The target was a PAS domain-containing protein from Euzebyales, possibly just one domain of it.

Target sequence: MRSPRRGVGPRPLSLHERKMMSGASRPDGGGTAVVIVDRRWKVTHVSPRFTELLGWPPELVSGRSLADLAHPDDQGGFQAALHELDLLGFASLDCRVCHHTGGWWRLAGTMTGHQQLMTLLCEVQPQD

Starting nanobody (VHH), numbered sequentially along the chain: EVQLVESGGGLVQAGGSLRLSCVASGITFGMKLAAWYRQPPGNERDWVATIWGDDTDYADSVKGRFTVSRDNAKNTLYLQMNSLEPEDTATYYCWDRRNDIWGQGTLVTVSS

Predicted starting complex, target first:
Amino acid sequence: MRSPRRGVGPRPLSLHERKMMSGASRPDGGGTAVVIVDRRWKVTHVSPRFTELLGWPPELVSGRSLADLAHPDDQGGFQAALHELDLLGFASLDCRVCHHTGGWWRLAGTMTGHQQLMTLLCEVQPQD
Amino acid sequence: EVQLVESGGGLVQAGGSLRLSCVASGITFGMKLAAWYRQPPGNERDWVATIWGDDTDYADSVKGRFTVSRDNAKNTLYLQMNSLEPEDTATYYCWDRRNDIWGQGTLVTVSS
């Protein structure tokens, strides 16, 4: 029998999860972010909204791979996006990324390339 | 599959030290991005420390007092906590990004 789930055992709810469960919060907790990466997905820039939504300080994420934040089941989308970018000049990325305090958020957007850098314009929103 | 088990929590006087361990059990384990979080009683979960490849980072409140490290051969993540303060009282959790799993938590209580 395969292991049925991840995140086993009790864990505290994140701030975001509590907002989702309150019923008094506005239903839309997301926003638009910009991420600039190199061809190895190393982050060179995140917009302030990225930090506001996902909690990662820019100095912690800078120089690290955006793929390291992504859900293990979504890793294949990163290679596919590079291939698509090389073929078409633009690509889509739609993955779950971890929040700094835990939990998964959806990051979905369009990438374009310029020289050695890629710009991802994305929606970032809570994942249920 | 993989389970994470924290240990090393307990009751300690202010100024004391504890070393927490997070041991992975199972046949598949990844520790490239892993972290310690804590939840003080009645409060939200707070980030404590991250190990990301060979780099480490810490919340300002624990910088200089806490050290995260790992032993890949033992599939173990450590949190060395020195100069403990009552405000460090919390349940401490480890998290492993590759497997997206959390431990059950280990309670640390710091008395004055």

All structures and changes in binding described here were predicted, not measured.

## Trial 1: positions 52 and 97

We tried W to Y at position 52 with R to S at position 97; binding dropped sharply, per the model. In CDR2, W52 had rested against target W56, R64, D68 and L69 and hydrogen-bonded to D68. In CDR3, R97 had hydrogen-bonded to the backbone of target D68 and A70, a reach that serine probably lacked. The variant had no reliable binding mode, and the two mutations' effects could not be separated.

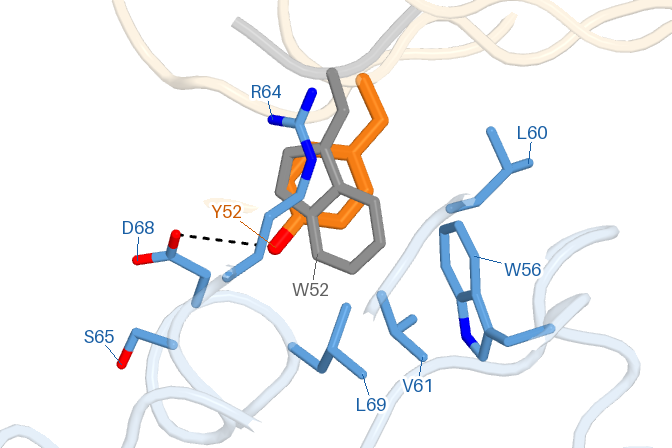
W to Y at position 52 near target W56, R64, D68 and L69, with the old side chain gray, the new one orange and target residues blue. Here and below, any dashes link polar atoms that lie close in one sampled model; the description keeps to bonds found in a majority of the models.

## Trial 2: position 98

Predicted affinity after R to L at position 98 was greatly reduced. This CDR3 arginine had only grazed target P72, yet with leucine the nanobody could not be placed with confidence. So small a contact did not explain the loss, though the positive charge may have mattered.

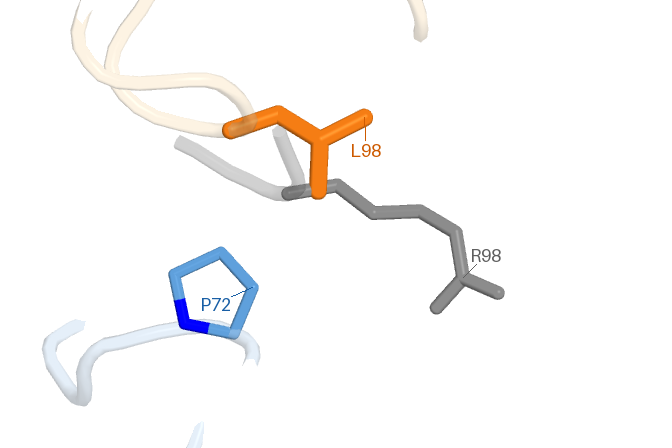
R to L at position 98, beside target P72.

## Trial 3: positions 52 and 97

With W to E at position 52 and R to V at position 97, modelled binding suffered badly. No dependable complex emerged. Glutamate put a negative charge where the ring had met target D68, and valine could not donate the side-chain hydrogen bonds that R97 had made to the target backbone. Either could have been responsible.

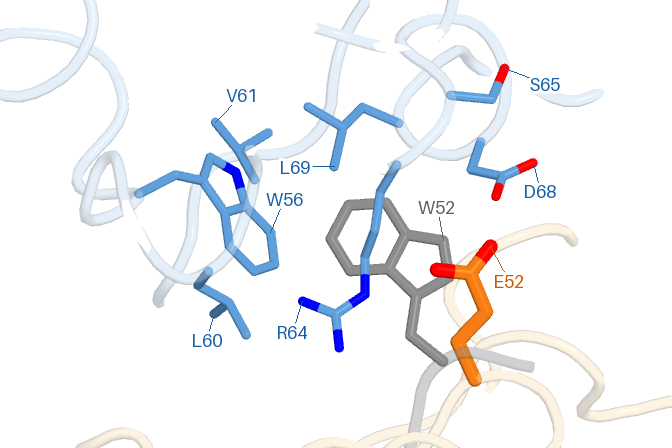
W to E at position 52, overlaid on the baseline pose near target W56, R64, D68 and L69.

## Trial 4: position 52

Our calculations indicated that W to K at position 52 strongly disfavored complex formation. They left the nanobody's placement uncertain. Lysine might in principle have paired with target D68, but a thin, charged chain was probably a poor substitute for a flat ring against target W56 and L69, especially with the positive target R64 nearby.

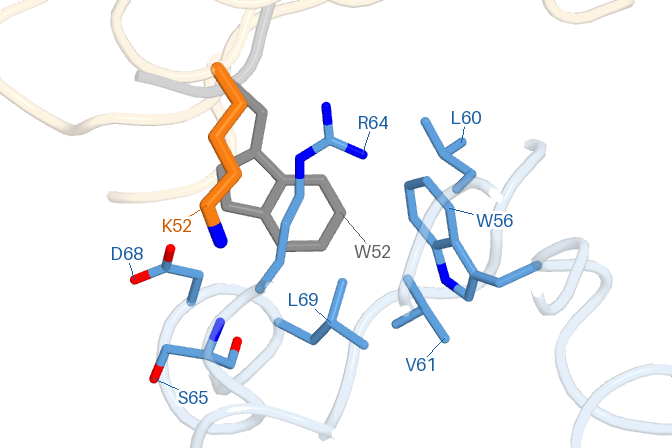
W to K at position 52, overlaid on the baseline pose near target W56, R64, D68 and L69.

## Trial 5: positions 97 and 98

With R to K at position 97 and R to W at position 98, interaction with the target was predicted to be heavily disfavored. No trustworthy pose remained. Lysine kept a positive hydrogen-bond donor where R97 had met the backbone of target D68 and A70, while tryptophan replaced a charge near target P72 with a bulky ring. The trial could not assign the loss to either mutation.

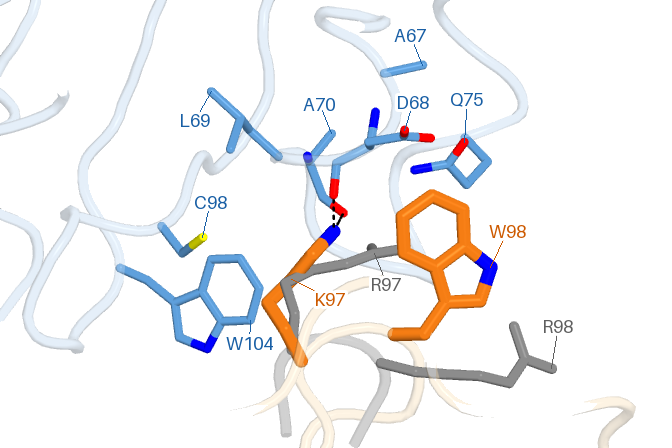
R to K at position 97 and R to W at position 98, with target D68, A70, C98 and W104 among the residues drawn.

## Trial 6: positions 97 and 100

When R to I at position 97 and D to L at position 100 were made, computed recognition of the target deteriorated severely. Both original CDR3 residues had leaned on target W104. The nanobody's D100 had also hydrogen-bonded to it, and R97 to the target backbone. Neither hydrophobic replacement could make such bonds, which may be why no convincing complex formed.

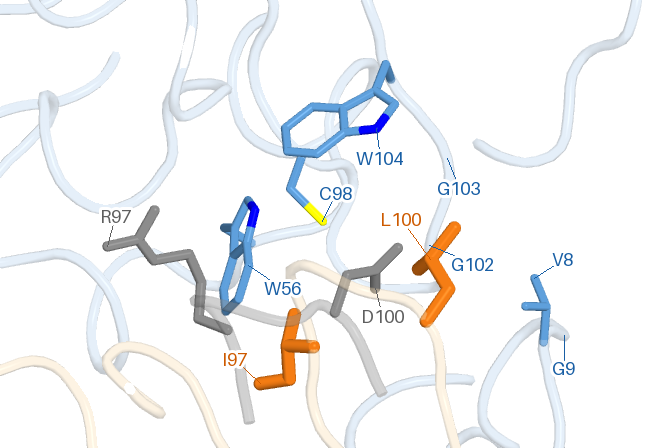
R to I at position 97 and D to L at position 100, near target W56, C98 and W104.

## Trial 7: position 101

We tried I to L at position 101; binding held about steady, per the model. Neither side chain made lasting contact with the target from this CDR3 position, which plausibly explained the tolerance, although the pose did shift. The mutation was not carried forward.

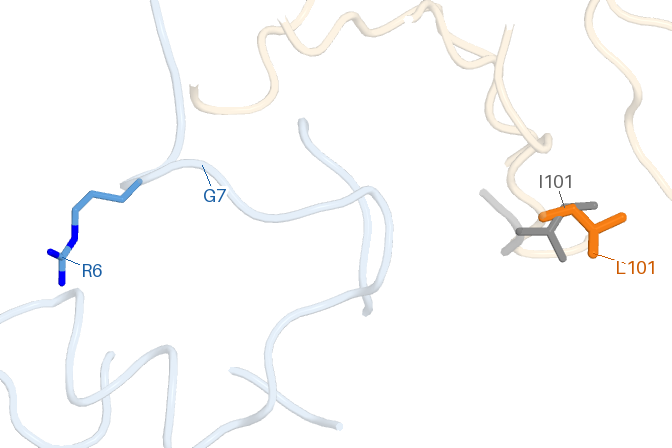
I to L at position 101, with target R6 and G7.

## Trial 8: positions 52 and 97

Expected affinity after W to L at position 52 and R to A at position 97 was much reduced. The complex could no longer be modelled reliably. Leucine offered less surface than tryptophan to target W56 and L69, and alanine removed nearly all of the side chain that had reached target D68 and A70. Both were plausible causes.

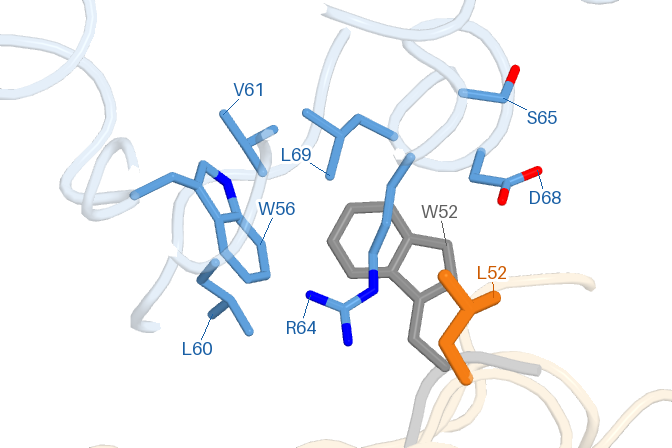
W to L at position 52, overlaid on the baseline pose near target W56, R64, D68 and L69.

## Trial 9: position 100

With D to Y at position 100, predicted binding suffered heavily. The aspartate had sat against target W104 and hydrogen-bonded to it, whereas the tyrosine variant had no well-defined pose. An aromatic ring might seem a natural partner for tryptophan, but this CDR3 site apparently suited a compact, charged acceptor better.

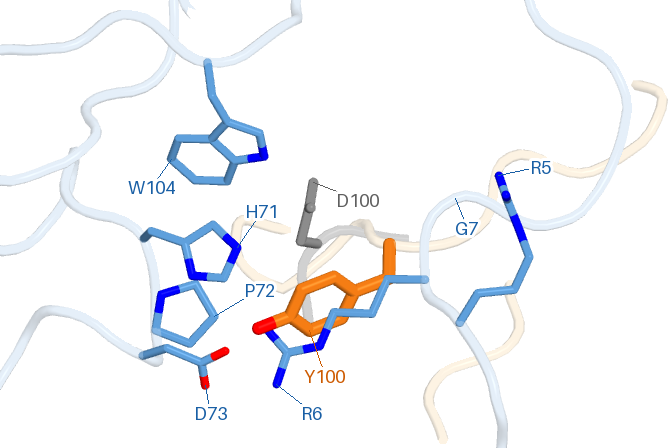
D to Y at position 100, overlaid on the baseline pose near target R6, H71, P72 and W104.

## Trial 10: position 100

Our calculations indicated that D to S at position 100 strongly disfavored complex formation. Again no credible pose was found. Serine was small and polar, so excess bulk could not account for both single mutations here. Together they suggested that the carboxylate itself mattered, perhaps through its charge or its bond to target W104.

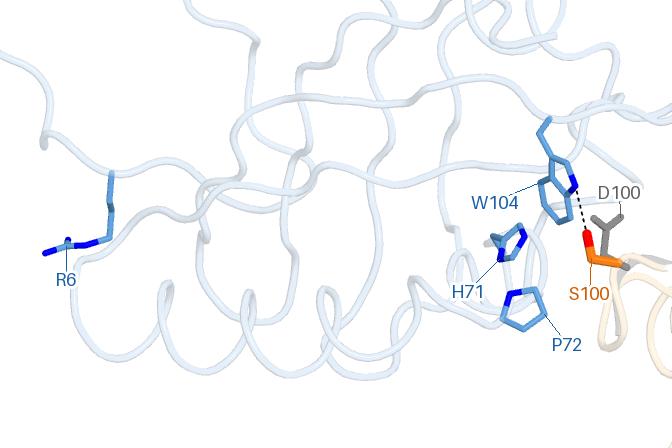
D to S at position 100, near target R6, H71, P72 and W104.

## Trial 11: position 98

Under the R to K mutation at position 98, interaction with the target was predicted to be favored. Like arginine, lysine only brushed target P72. The gains appeared at the nanobody's D100, which formed a salt bridge with target R6 and settled against P72. The benefit therefore seemed indirect, perhaps from a small adjustment of CDR3 that kept the positive charge. This variant became the baseline.

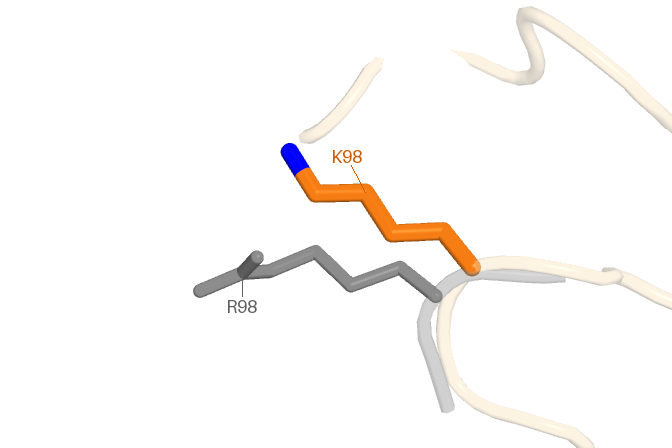
R to K at position 98, with no target residue near enough to be drawn.

## Trial 12: positions 32 and 50

When K to Y at position 32 and T to R at position 50 were made, modelled recognition deteriorated sharply. In CDR1, K32 had formed a salt bridge with target D68, and in CDR2, T50 had touched target W56. Tyrosine gave up the charge pair, and arginine may have crowded the threonine's site. The pose became unreliable, neither mutation could be singled out, and the baseline stood.

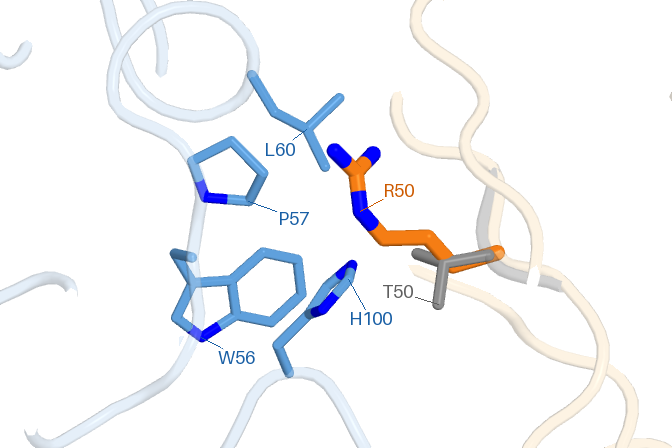
T to R at position 50, overlaid on the baseline pose near target W56, P57, L60 and H100.

## Trial 13: positions 52 and 57

We tried W to F at position 52 with D to T at position 57; binding rose, per the model. F52 lost tryptophan's hydrogen bond to target D68 and its contact with V61, but still lay against W56, R64, D68 and L69 and kept a main-chain hydrogen bond to R64. Also in CDR2, T57 touched and hydrogen-bonded to target H100, as the baseline's aspartate had.

Nearby, the nanobody's T50 gained contact with target H100 and a hydrogen bond to its backbone, while the nanobody's D100 lost its salt bridge to target R6. A closer fit around H100 may have outweighed the losses, though neither mutation could be credited alone. Both joined K98 in the baseline.

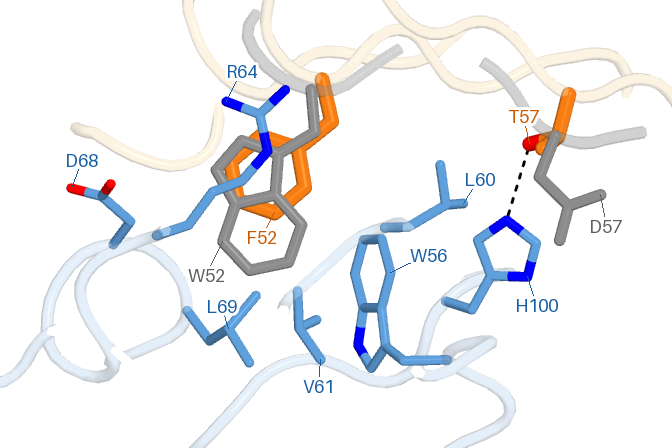
W to F at position 52 and D to T at position 57, near target W56, R64, D68, L69 and H100.

## Trial 14: position 52

Predicted affinity after F to L at position 52 was greatly reduced. With the ring gone from its place against target W56, R64, D68 and L69, the nanobody had no dependable pose. Since leucine was also hydrophobic, the site appeared to need an aromatic ring's broad, flat face. F52 was retained.

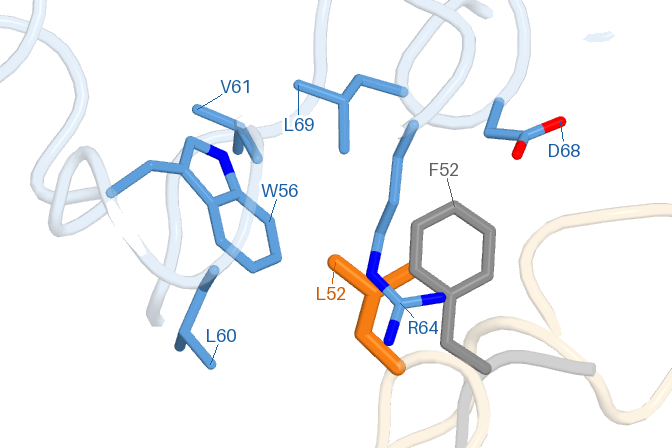
F to L at position 52, near target W56, R64, D68 and L69.

## Trial 15: position 33

With L to I at position 33, computed binding suffered considerably. The CDR1 leucine had touched both target W56 and L69, but isoleucine reached only W56. The nanobody's R97 gained a contact with target C98, evidently without compensating. Branching closer to the backbone probably fitted this hydrophobic patch less well, although one lost contact hardly explained so large a drop. L33 stayed.

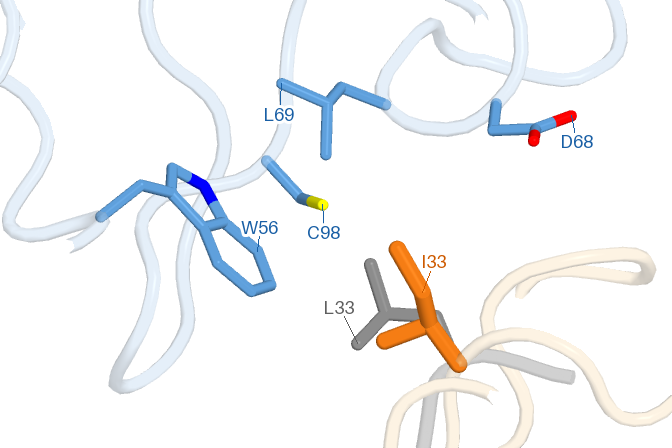
L to I at position 33, near target W56, D68, L69 and C98.

## Trial 16: position 97

Our calculations indicated that R to K at position 97 favored complex formation. Lysine kept the hydrogen bonds to the backbone of target D68 and A70 and the contacts with D68 and W104, and it added L69 as the pose shifted. Its slimmer tip may have fitted the end of this target helix more closely. The mutation was kept, and it cast suspicion on W98 in trial 5, although that trial had used a different baseline.

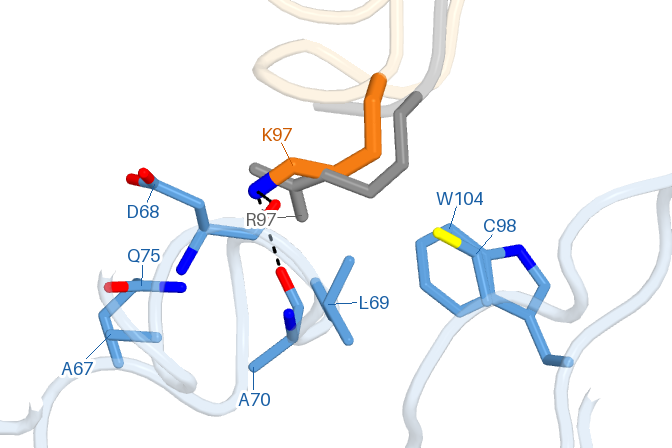
R to K at position 97, near target D68, L69, A70 and W104.

## The best design and what the target favored

The best design carried W to F at position 52, D to T at position 57, and R to K at positions 97 and 98. It was predicted to bind far better than the start, with a confidently modelled interface.

Final sequence: EVQLVESGGGLVQAGGSLRLSCVASGITFGMKLAAWYRQPPGNERDWVATIFGDDTTYADSVKGRFTVSRDNAKNTLYLQMNSLEPEDTATYYCWDKKNDIWGQGTLVTVSS

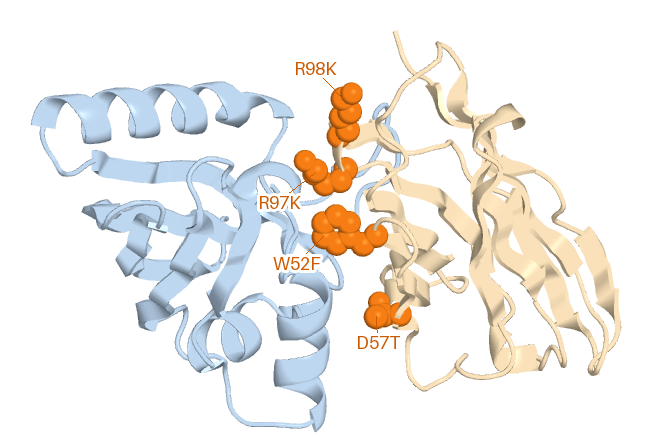
The final complex, with the target pale blue, the nanobody pale orange and side chains that differ from the start as orange spheres.

In CDR1 and CDR2, the predictions favored an aromatic ring at position 52 against target W56, R64, D68 and L69, and leucine at position 33 beside target W56. The small polar T50 and T57 bonded to target H100, although neither was tested alone.

In CDR3, they favored a long, positive donor at position 97 for the backbone of target D68 and A70, with lysine ahead of arginine. The same order held at position 98, despite little direct contact. They also favored aspartate at position 100, which ended against target P72 and W104 with a hydrogen bond to H71.

Untested positions completed the interface. The nanobody's D55 formed a salt bridge with target R64, and its W95 lay on target C98 and W104. Framework Y37 and W47 covered the target loop from H100 to G102, while framework R45, Y93 and W102 met target P10 to P12.

The predictions argued against leucine or lysine at position 52, isoleucine at 33, leucine at 98, and serine or tyrosine at 100. Uncharged residues at 97 also fared badly, though only ever alongside another mutation. Overall, the models favored modest changes that preserved the ring at 52 and the charges of CDR3, though even a conservative swap could be costly.